User: A phenylalanine on a strand, next to a helix bearing glutamates, marks this site on an archaeal dITP/XTP pyrophosphatase. The binder is a nanobody.

Target: MRFVLVTTNKGKVEEFSEIFTEYGFNFRVEPMATPELQENDLKKIARYSVFYAYKVLREPVLVEDAGLFIKALNGFPGPYSSYVYKTIGVNGILKLMEGVRERKARFESALAFYSPLTELKIFTGIAEGRISEKSKGSKGFGFDPIFIPNGSDKTFAEMDLEEKNLFSHRAKAAKKFAEWLKTLKDLPPIYQD

Starting nanobody: QLQLVESGGGLVQAGGSMRLSCAASGFISGYTMGWHRQAPGKQRELVAKIKGGTAKYDDSVKGRFTISRDNTKNTVYLQMNSLKVEDTAVYYCAARREEDNDYDVYWGQGTQVTVSS

Modelled complex:
């Protein structure tokens, strides 16, 4: 089945394409912005975005909504991670975390797929970890320079793409989607027009 | 559409060597080229890929297999050394465009490799 990955984020494209090409999937990237619902639940936001994308494109569509959730900040920035990154950035988060002993955090991914045949499917991935004391590394994107996943002493920004994909929330969600999509190879194509 | 034709497969004894070739119908310089394989009753799996001049390998073939490309002949190769019975599979050439929002994969028809003990 051919699908459309709908995102304007080049970092997401790199991470998803690394995984999906290993599975041999056919897909294209549509760099189209979707309206994001103001909501605290990534799954609800992704659901809204995927239906919007399908109405515009009329093709099987995949969208992701993701965020960094910091325990000491009661889940902030959460679903608003992109906005917070663009406004106060990595240094702003580090300022808020200055002197804070509880550094537990998680990245979450909600990956939504829609087609008329399958209807809505949602896949989630979580990377548990902590906020570093200072920014480290220059790879990846967003808050990667301050997030250290459990099982490593490196930030996501200190990892290359293959290493990050061993730990990341996005890779976990993408692999769940990929394993599910493989089960559909025995179904008739729905977009052979 | 880029068409891919594999050749060079056949029967080989364990410990032997074999070289697979993949001839493309057009220029391959803008593509990530790869080899996948499918053993009986198993799913197709990545063996090796080459993007520009950089090659990557599945752990099961590292040190034994070498992927290479000749852009002037629009051909990609898989040199397989120290072959094992577990390497028995149909080997498929694959191509994906490197500089496009299109991530479709173009497949060859495959060539059988059989490793006997």
């Amino acid at each position: 089945m051919r699908f459309v990955l709908v995102t304007t984020n080049k970092g997401k494209v790199e991470e998803f394409s690394e995984i999906f090409t290993e599975y041999g999937f056919n897909f294209r990237v549509e760099p189209m912005a979707t309206p994001e619902l103001q909501e605290n639940d990534l799954k609800k936001i992704a659901r809204y975005s995927v239906f919007y994308a399908y109405k515009v494109l009329r093709e099987p569509v995949l969208v992701e909504d993701a965020g960094l959730f910091i325990k000491a900040l009661n889940g902030f920035p959460g679903p608003y991670s992109s906005y917070v990154y663009k406004t106060i950035g990595v240094n702003g988060i580090l300022k808020l975390m200055e002197g804070v002993r509880e550094r537990k955090a998680r990245f979450e991914s909600a990956l939504a797929f829609y087609s008329p045949l399958t209807e809505l499917k949602i896949f989630t991935g979580i990377a548990e970890g902590r906020i570093s004391e200072k920014s480290k590394g220059s790879k990846g994107f967003g808050f990667d320079p301050i997030f250290i996943p459990n099982g490593s002493d490196k930030t996501f920004a200190e990892m290359d793409l293959e290493e990050k994909n061993l730990f990341s929330h996005r890779a976990k969600a993408a692999k769940k989607f990929a394993e599910w999509l493989k089960t559909l190879k025995d179904l008739p194509p729905i977009y052979q027009d | 559409q880029l068409q891919l034709v594999e050749s060079g497969g056949g029967l080989v004894q364990a410990g032997g060597s074999m070289r697979l070739s993949c001839a493309a119908s057009g220029f391959i310089s803008g593509y990530t080229m790869g080899w996948h394989r499918q053993a009986p009753g198993k799913q197709r799996e990545l063996v090796a890929k080459i993007k520009g001049g950089t090659a990557k390998y599945d752990d099961s073939v590292k040190g034994r297999f070498t992927i290479s490309r000749d852009n002037t002949k629009n051909t990609v190769y898989l040199q397989m050394n120290s072959l094992k019975v577990e390497d028995t599979a149909v080997y498929y050439c694959a191509a994906r465009r490197e500089e496009d929002n299109d991530y479709d994969v173009y497949w060859g028809q495959g060539t059988q490799v059989t490793v006997s003990s």

How do they meet?

Reply: The nanobody's CDR3 loop pairs backbone to backbone with that phenylalanine, target Phe27, and with nearby Val29. In CDR2, Lys49 and Lys56 form salt bridges with target Glu18 and Glu162, respectively. Numbering runs sequentially along each chain, with no antibody scheme. All structures and outcomes here are computed, so experiments might show something different.

User: What does Asn101Gly do to the nanobody?

Reply: It is inferior by the score, so the starting design remains the baseline. Asn101 in CDR3 rests against target Val29 and shares a backbone hydrogen bond with it, whereas the variant cannot be placed reliably. Glycine may loosen the loop in this sequence context.

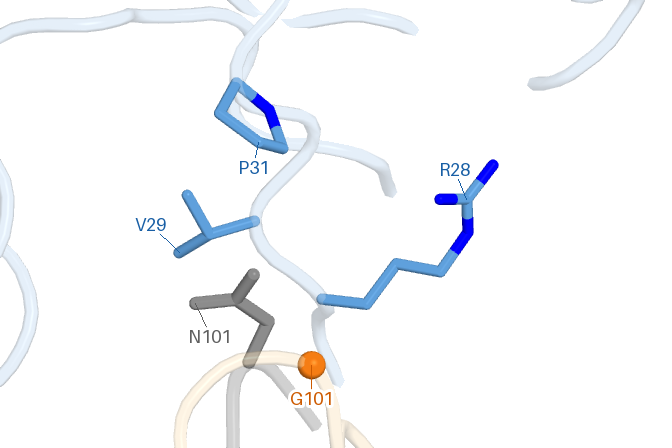
Asn101Gly on the earlier pose, with the old side chain gray, the new residue orange, and target Arg28, Val29 and Pro31 blue. In every panel, a dashed line is a polar contact in that particular model; only those that persist from model to model count as bonds in the text.

User: And Asp102Val + Asp104Thr?

Reply: This step is far superior by the score and becomes the baseline. Both CDR3 aspartates give up salt bridges to target Arg2. Val102 lies against target Arg28, while Thr104 only grazes target Asn26 and lacks the old hydrogen bond to Phe27's backbone. Elsewhere, binder Lys49 gains a salt bridge to target Glu162, and binder Tyr103 and Val105 reach target Thr21. Both new residues favor strand geometry, which may seat the loop better, but their contributions cannot be separated.

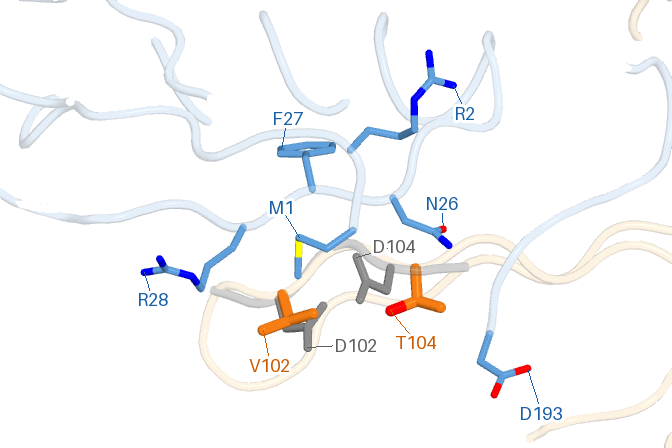
Asp102Val + Asp104Thr near target Arg2, Asn26, Phe27 and Arg28.

User: What about Lys56Arg + Arg96His + Asn101Gly?

Reply: The trio is superior by the score and carries forward. Arg56 keeps the salt bridge to target Glu162. In CDR3, His96 still touches target Thr21 but loses arginine's hydrogen bond there and its salt bridge to target Glu18. Gly101 retains only the backbone bond to target Val29, and binder Val105 leaves Thr21. These losses do not explain the gain, though glycine's effect evidently depends on context.

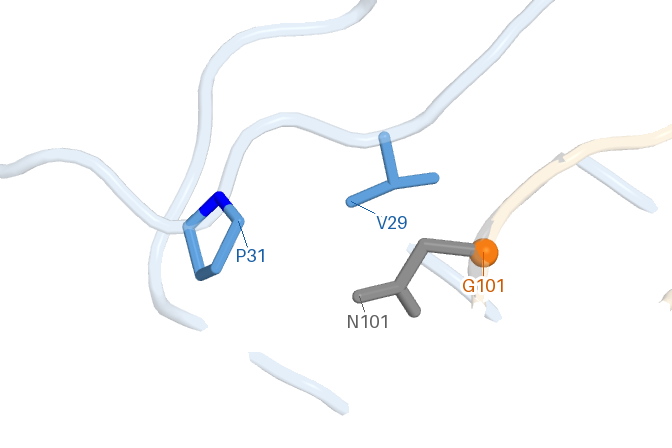
Asn101Gly beside target Val29 and Pro31.

User: How does Thr32Val fare?

Reply: By the score it is superior, and it joins the baseline. Neither residue at this CDR1 position steadily touches the target. Binder His96 gains a hydrogen bond to target Thr21, while binder Arg44 loses a backbone bond to target Lys182, so the benefit is probably indirect.

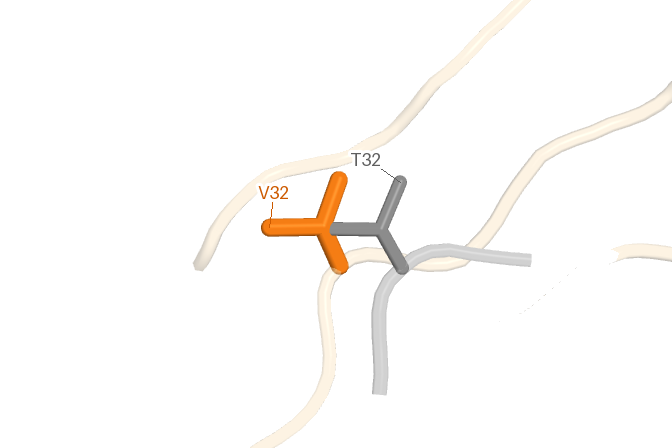
Thr32Val, with no target residue close enough to draw.

User: Lys49His + Val105Thr?

Reply: The pair is far inferior by the score and is dropped. In the baseline, Lys49 bridges target Glu18, Glu22 and Glu162, while Val105 in CDR3 covers target Gly24 and bonds through its backbone to Asn26. The variant has no dependable placement. A shorter, mostly neutral histidine probably suits that acidic cluster poorly, though threonine's polarity could also matter.

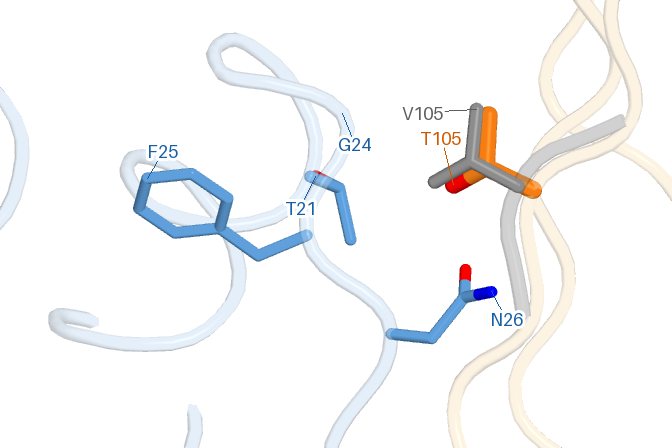
Val105Thr on the earlier pose, near target Thr21, Gly24 and Asn26.

User: What happens with Tyr103Ser?

Reply: It is far inferior by the score, so tyrosine stays. Tyr103 spans target Ser17 and Thr21 on the helix and Phe27 and Val29 on the strand, with a backbone bond to Phe27. No convincing complex emerges with serine, which is probably too small to cover that surface.

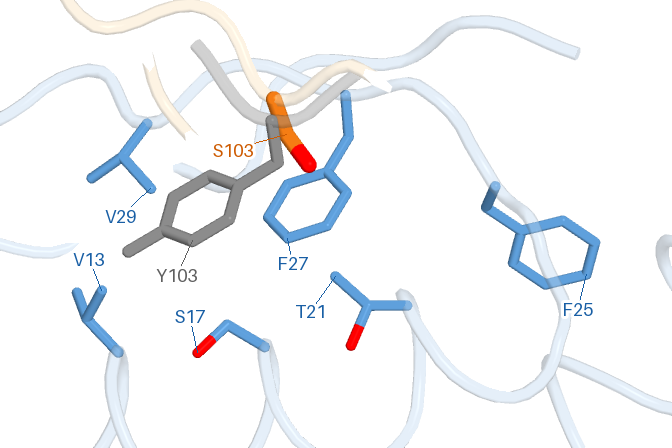
Tyr103Ser on the earlier pose, among target Ser17, Thr21, Phe27 and Val29.

User: And His96Asn + Tyr103Gln?

Reply: This too is far inferior by the score and is set aside. The swaps replace both histidine's contact with target Thr21 and the ring lying between helix and strand, and the nanobody's position becomes uncertain. This step alone cannot divide the blame.

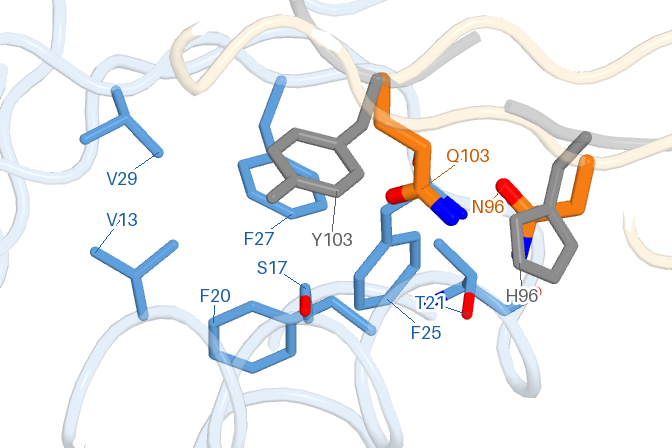
His96Asn + Tyr103Gln on the earlier pose, near target Ser17, Thr21 and Phe27.

User: Arg56Gly + Val102Ile + Tyr103Glu?

Reply: The combination is far inferior by the score, leaving the baseline in place. Glycine cannot make Arg56's salt bridges to target Asp160 and Glu162, isoleucine enlarges the residue against target Arg28, and glutamate brings charge to a partly nonpolar patch. Without a trustworthy structure, any of these could contribute.

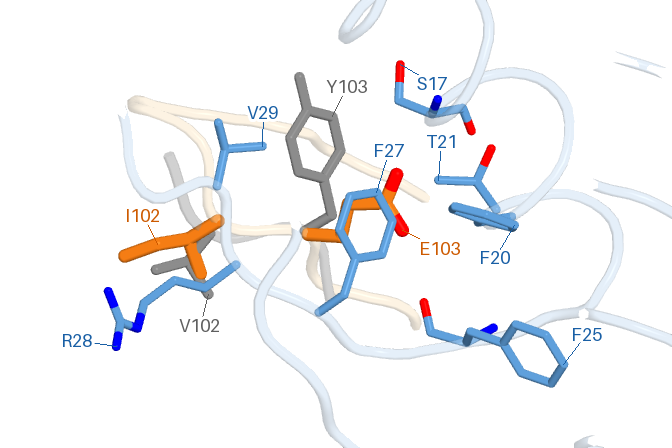
Val102Ile + Tyr103Glu on the earlier pose, near target Phe27, Arg28 and Val29.

User: What does Gly30Asp do?

Reply: It is about level by the score and is not kept. This CDR1 position makes no lasting target contact before or after, which probably explains the tolerance.

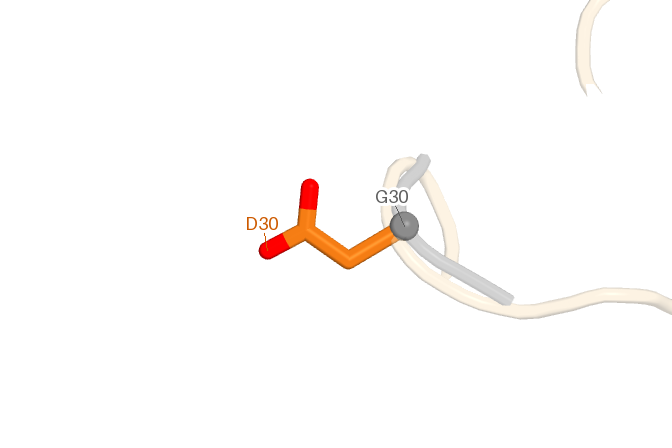
Gly30Asp, with no target residue within drawing range.

User: And Tyr103Gln alone?

Reply: By the score it is far inferior, and it is discarded. Tyrosine's contacts across helix and strand give way to an unsettled complex, so this swap does damage even without His96Asn. A flexible polar amide seems a poor substitute for a broad ring.

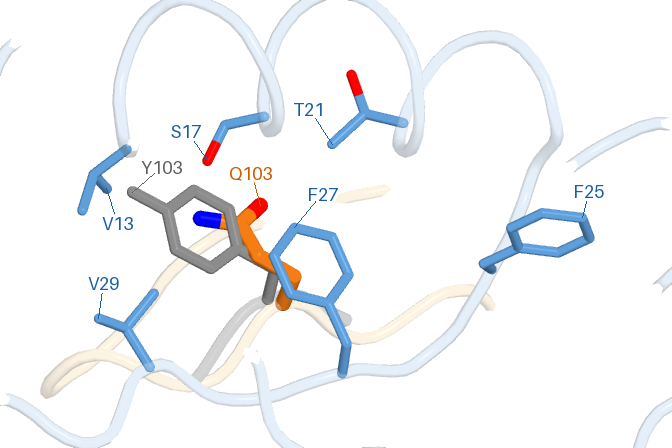
Tyr103Gln among target Ser17, Thr21, Phe27 and Val29.

User: How about Arg56His + Gly101Leu + Tyr103Val?

Reply: This step is inferior by the score, and the baseline holds. His56 touches and hydrogen-bonds to target Glu162 but loses the salt bridges. Leu101 keeps the backbone bond to target Val29 and adds packing there. Val103 holds on to target Phe27 but no longer reaches Ser17, Thr21 or Val29. Lost coverage and charge pairing may outweigh anything leucine adds.

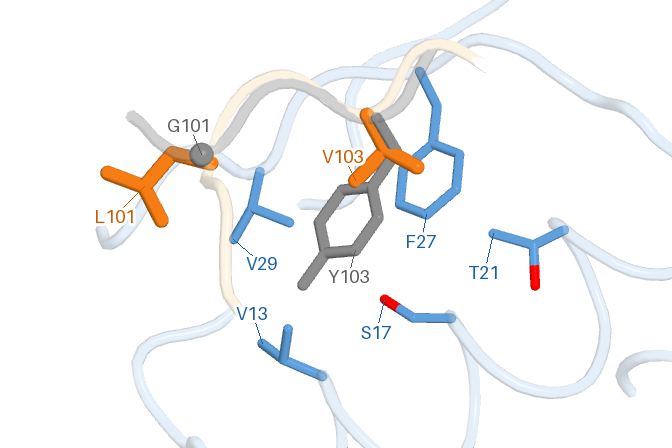
Gly101Leu + Tyr103Val near target Ser17, Thr21, Phe27 and Val29.

User: Gly101Asp + Thr104Leu?

Reply: Far inferior by the score, this pair is dropped. Asp101 preserves the backbone bond to target Val29, and Leu104 presses on target Asn26, which threonine only brushes. Binder Tyr103 gains target Val13, but binder Val102 loses target Arg28. That loss may matter, although the contacts do not clearly explain so large a fall.

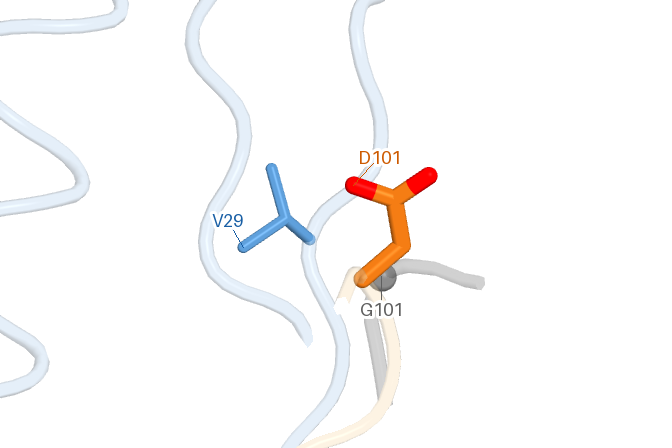
Gly101Asp beside target Val29.

User: What comes of Arg56Glu + Thr104Ile?

Reply: The result is far inferior by the score, and neither swap stays. No reliable arrangement is predicted. Glutamate probably repels target Asp160 and Glu162, which arginine pairs with. Isoleucine may contribute too, since it adds bulk near target Asn26 as leucine does.

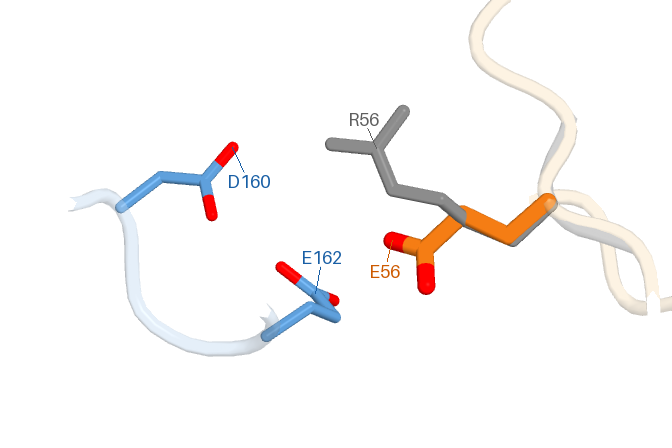
Arg56Glu on the earlier pose, facing target Asp160 and Glu162.

User: Lys49Tyr + Val102Glu + Val105Leu?

Reply: By the score these are far inferior, so the baseline stands. They remove the positive charge amid the target's glutamates, put an acid where valine meets target Arg28, and enlarge the side chain over target Gly24. The variant's placement is unclear, and no single cause can be assigned.

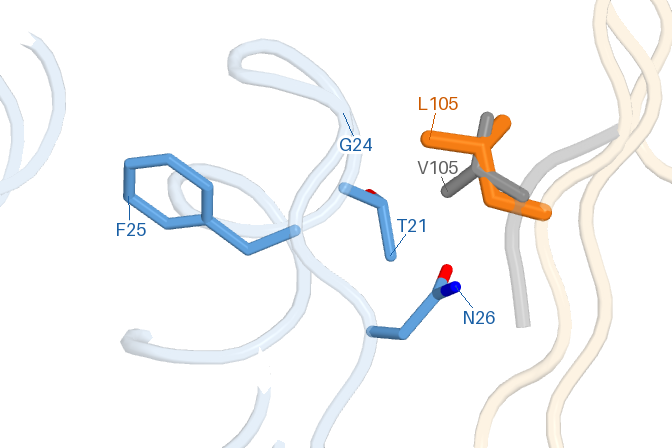
Val105Leu on the earlier pose, near target Thr21, Gly24 and Asn26.

User: And Gly53Glu?

Reply: It roughly ties by the score, and glycine stays. Although this position is in CDR2, neither residue engages the target consistently.

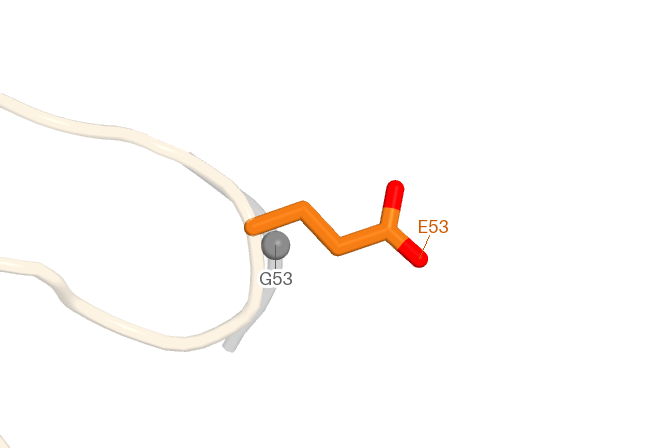
Gly53Glu, with no target residue near enough to show.

User: What about Arg56Lys?

Reply: The two are comparable by the score, so arginine remains. Lysine trades the salt bridges with target Asp160 and Glu162 for one with Glu22, while still touching Glu162. Binder Lys49 also settles against target Glu22. Either positive side chain appears able to find an acidic partner.

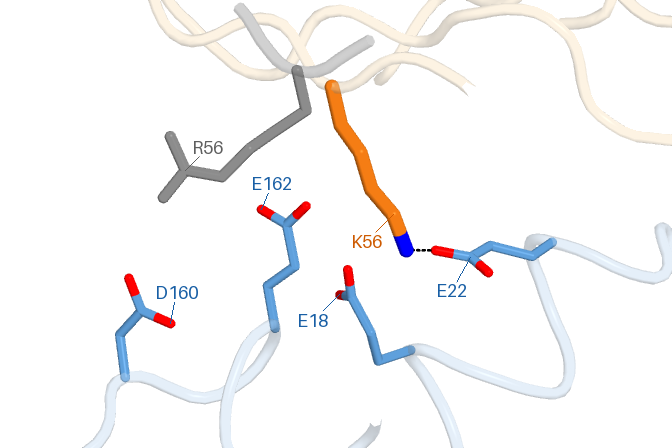
Arg56Lys among target Glu18, Glu22, Asp160 and Glu162.

User: And Tyr103Trp?

Reply: It is about even by the score and is not adopted. Tryptophan keeps tyrosine's contacts, including the backbone bond to target Phe27, and adds target Val13. This suggests that a broad aromatic face matters more than tyrosine's hydroxyl.

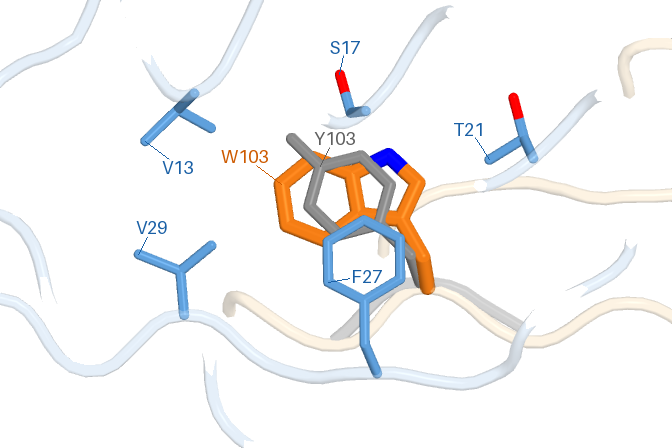
Tyr103Trp among target Val13, Ser17, Thr21, Phe27 and Val29.

User: Which design is best overall?

Reply: The one carrying Thr32Val + Lys56Arg + Arg96His + Asn101Gly + Asp102Val + Asp104Thr. It is far superior to the start by the score, with moderate confidence in its predicted interface.

Final nanobody: QLQLVESGGGLVQAGGSMRLSCAASGFISGYVMGWHRQAPGKQRELVAKIKGGTARYDDSVKGRFTISRDNTKNTVYLQMNSLKVEDTAVYYCAAHREEDGVYTVYWGQGTQVTVSS

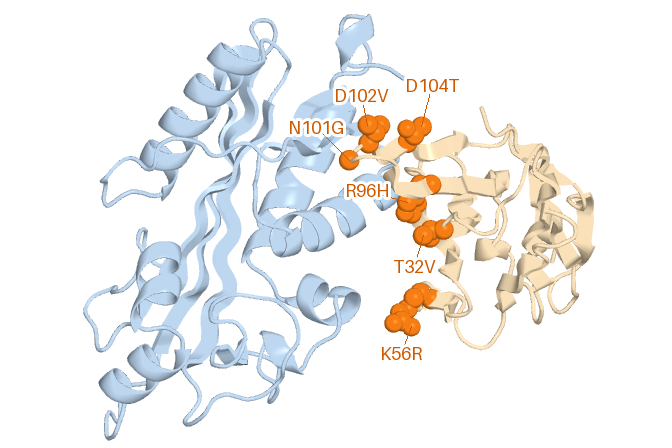
The whole final complex, with the target pale blue, the binder pale orange and the changed side chains as orange spheres.

User: What does this target want from a binder?

Reply: The predictions favor a CDR3 whose backbone bonds to target Asn26, Phe27 and Val29, with tyrosine or tryptophan at binder position 103 spanning strand and helix. They also favor positive charge facing the target's acidic cluster: lysine at binder position 49, and arginine or lysine at 56.

Binder Val102 and Thr104 are favored together over aspartates, and Val32 appears to help indirectly. Binder His96 on target Thr21 and binder Val105 on target Gly24 fill out the interface, though these positions, like 49, change only alongside others.

In the binder, the predictions argue most clearly against small or nonaromatic polar residues at 103. With less certainty, they disfavor losing positive charge at 49 or 56 and placing bulky hydrophobic residues at 104.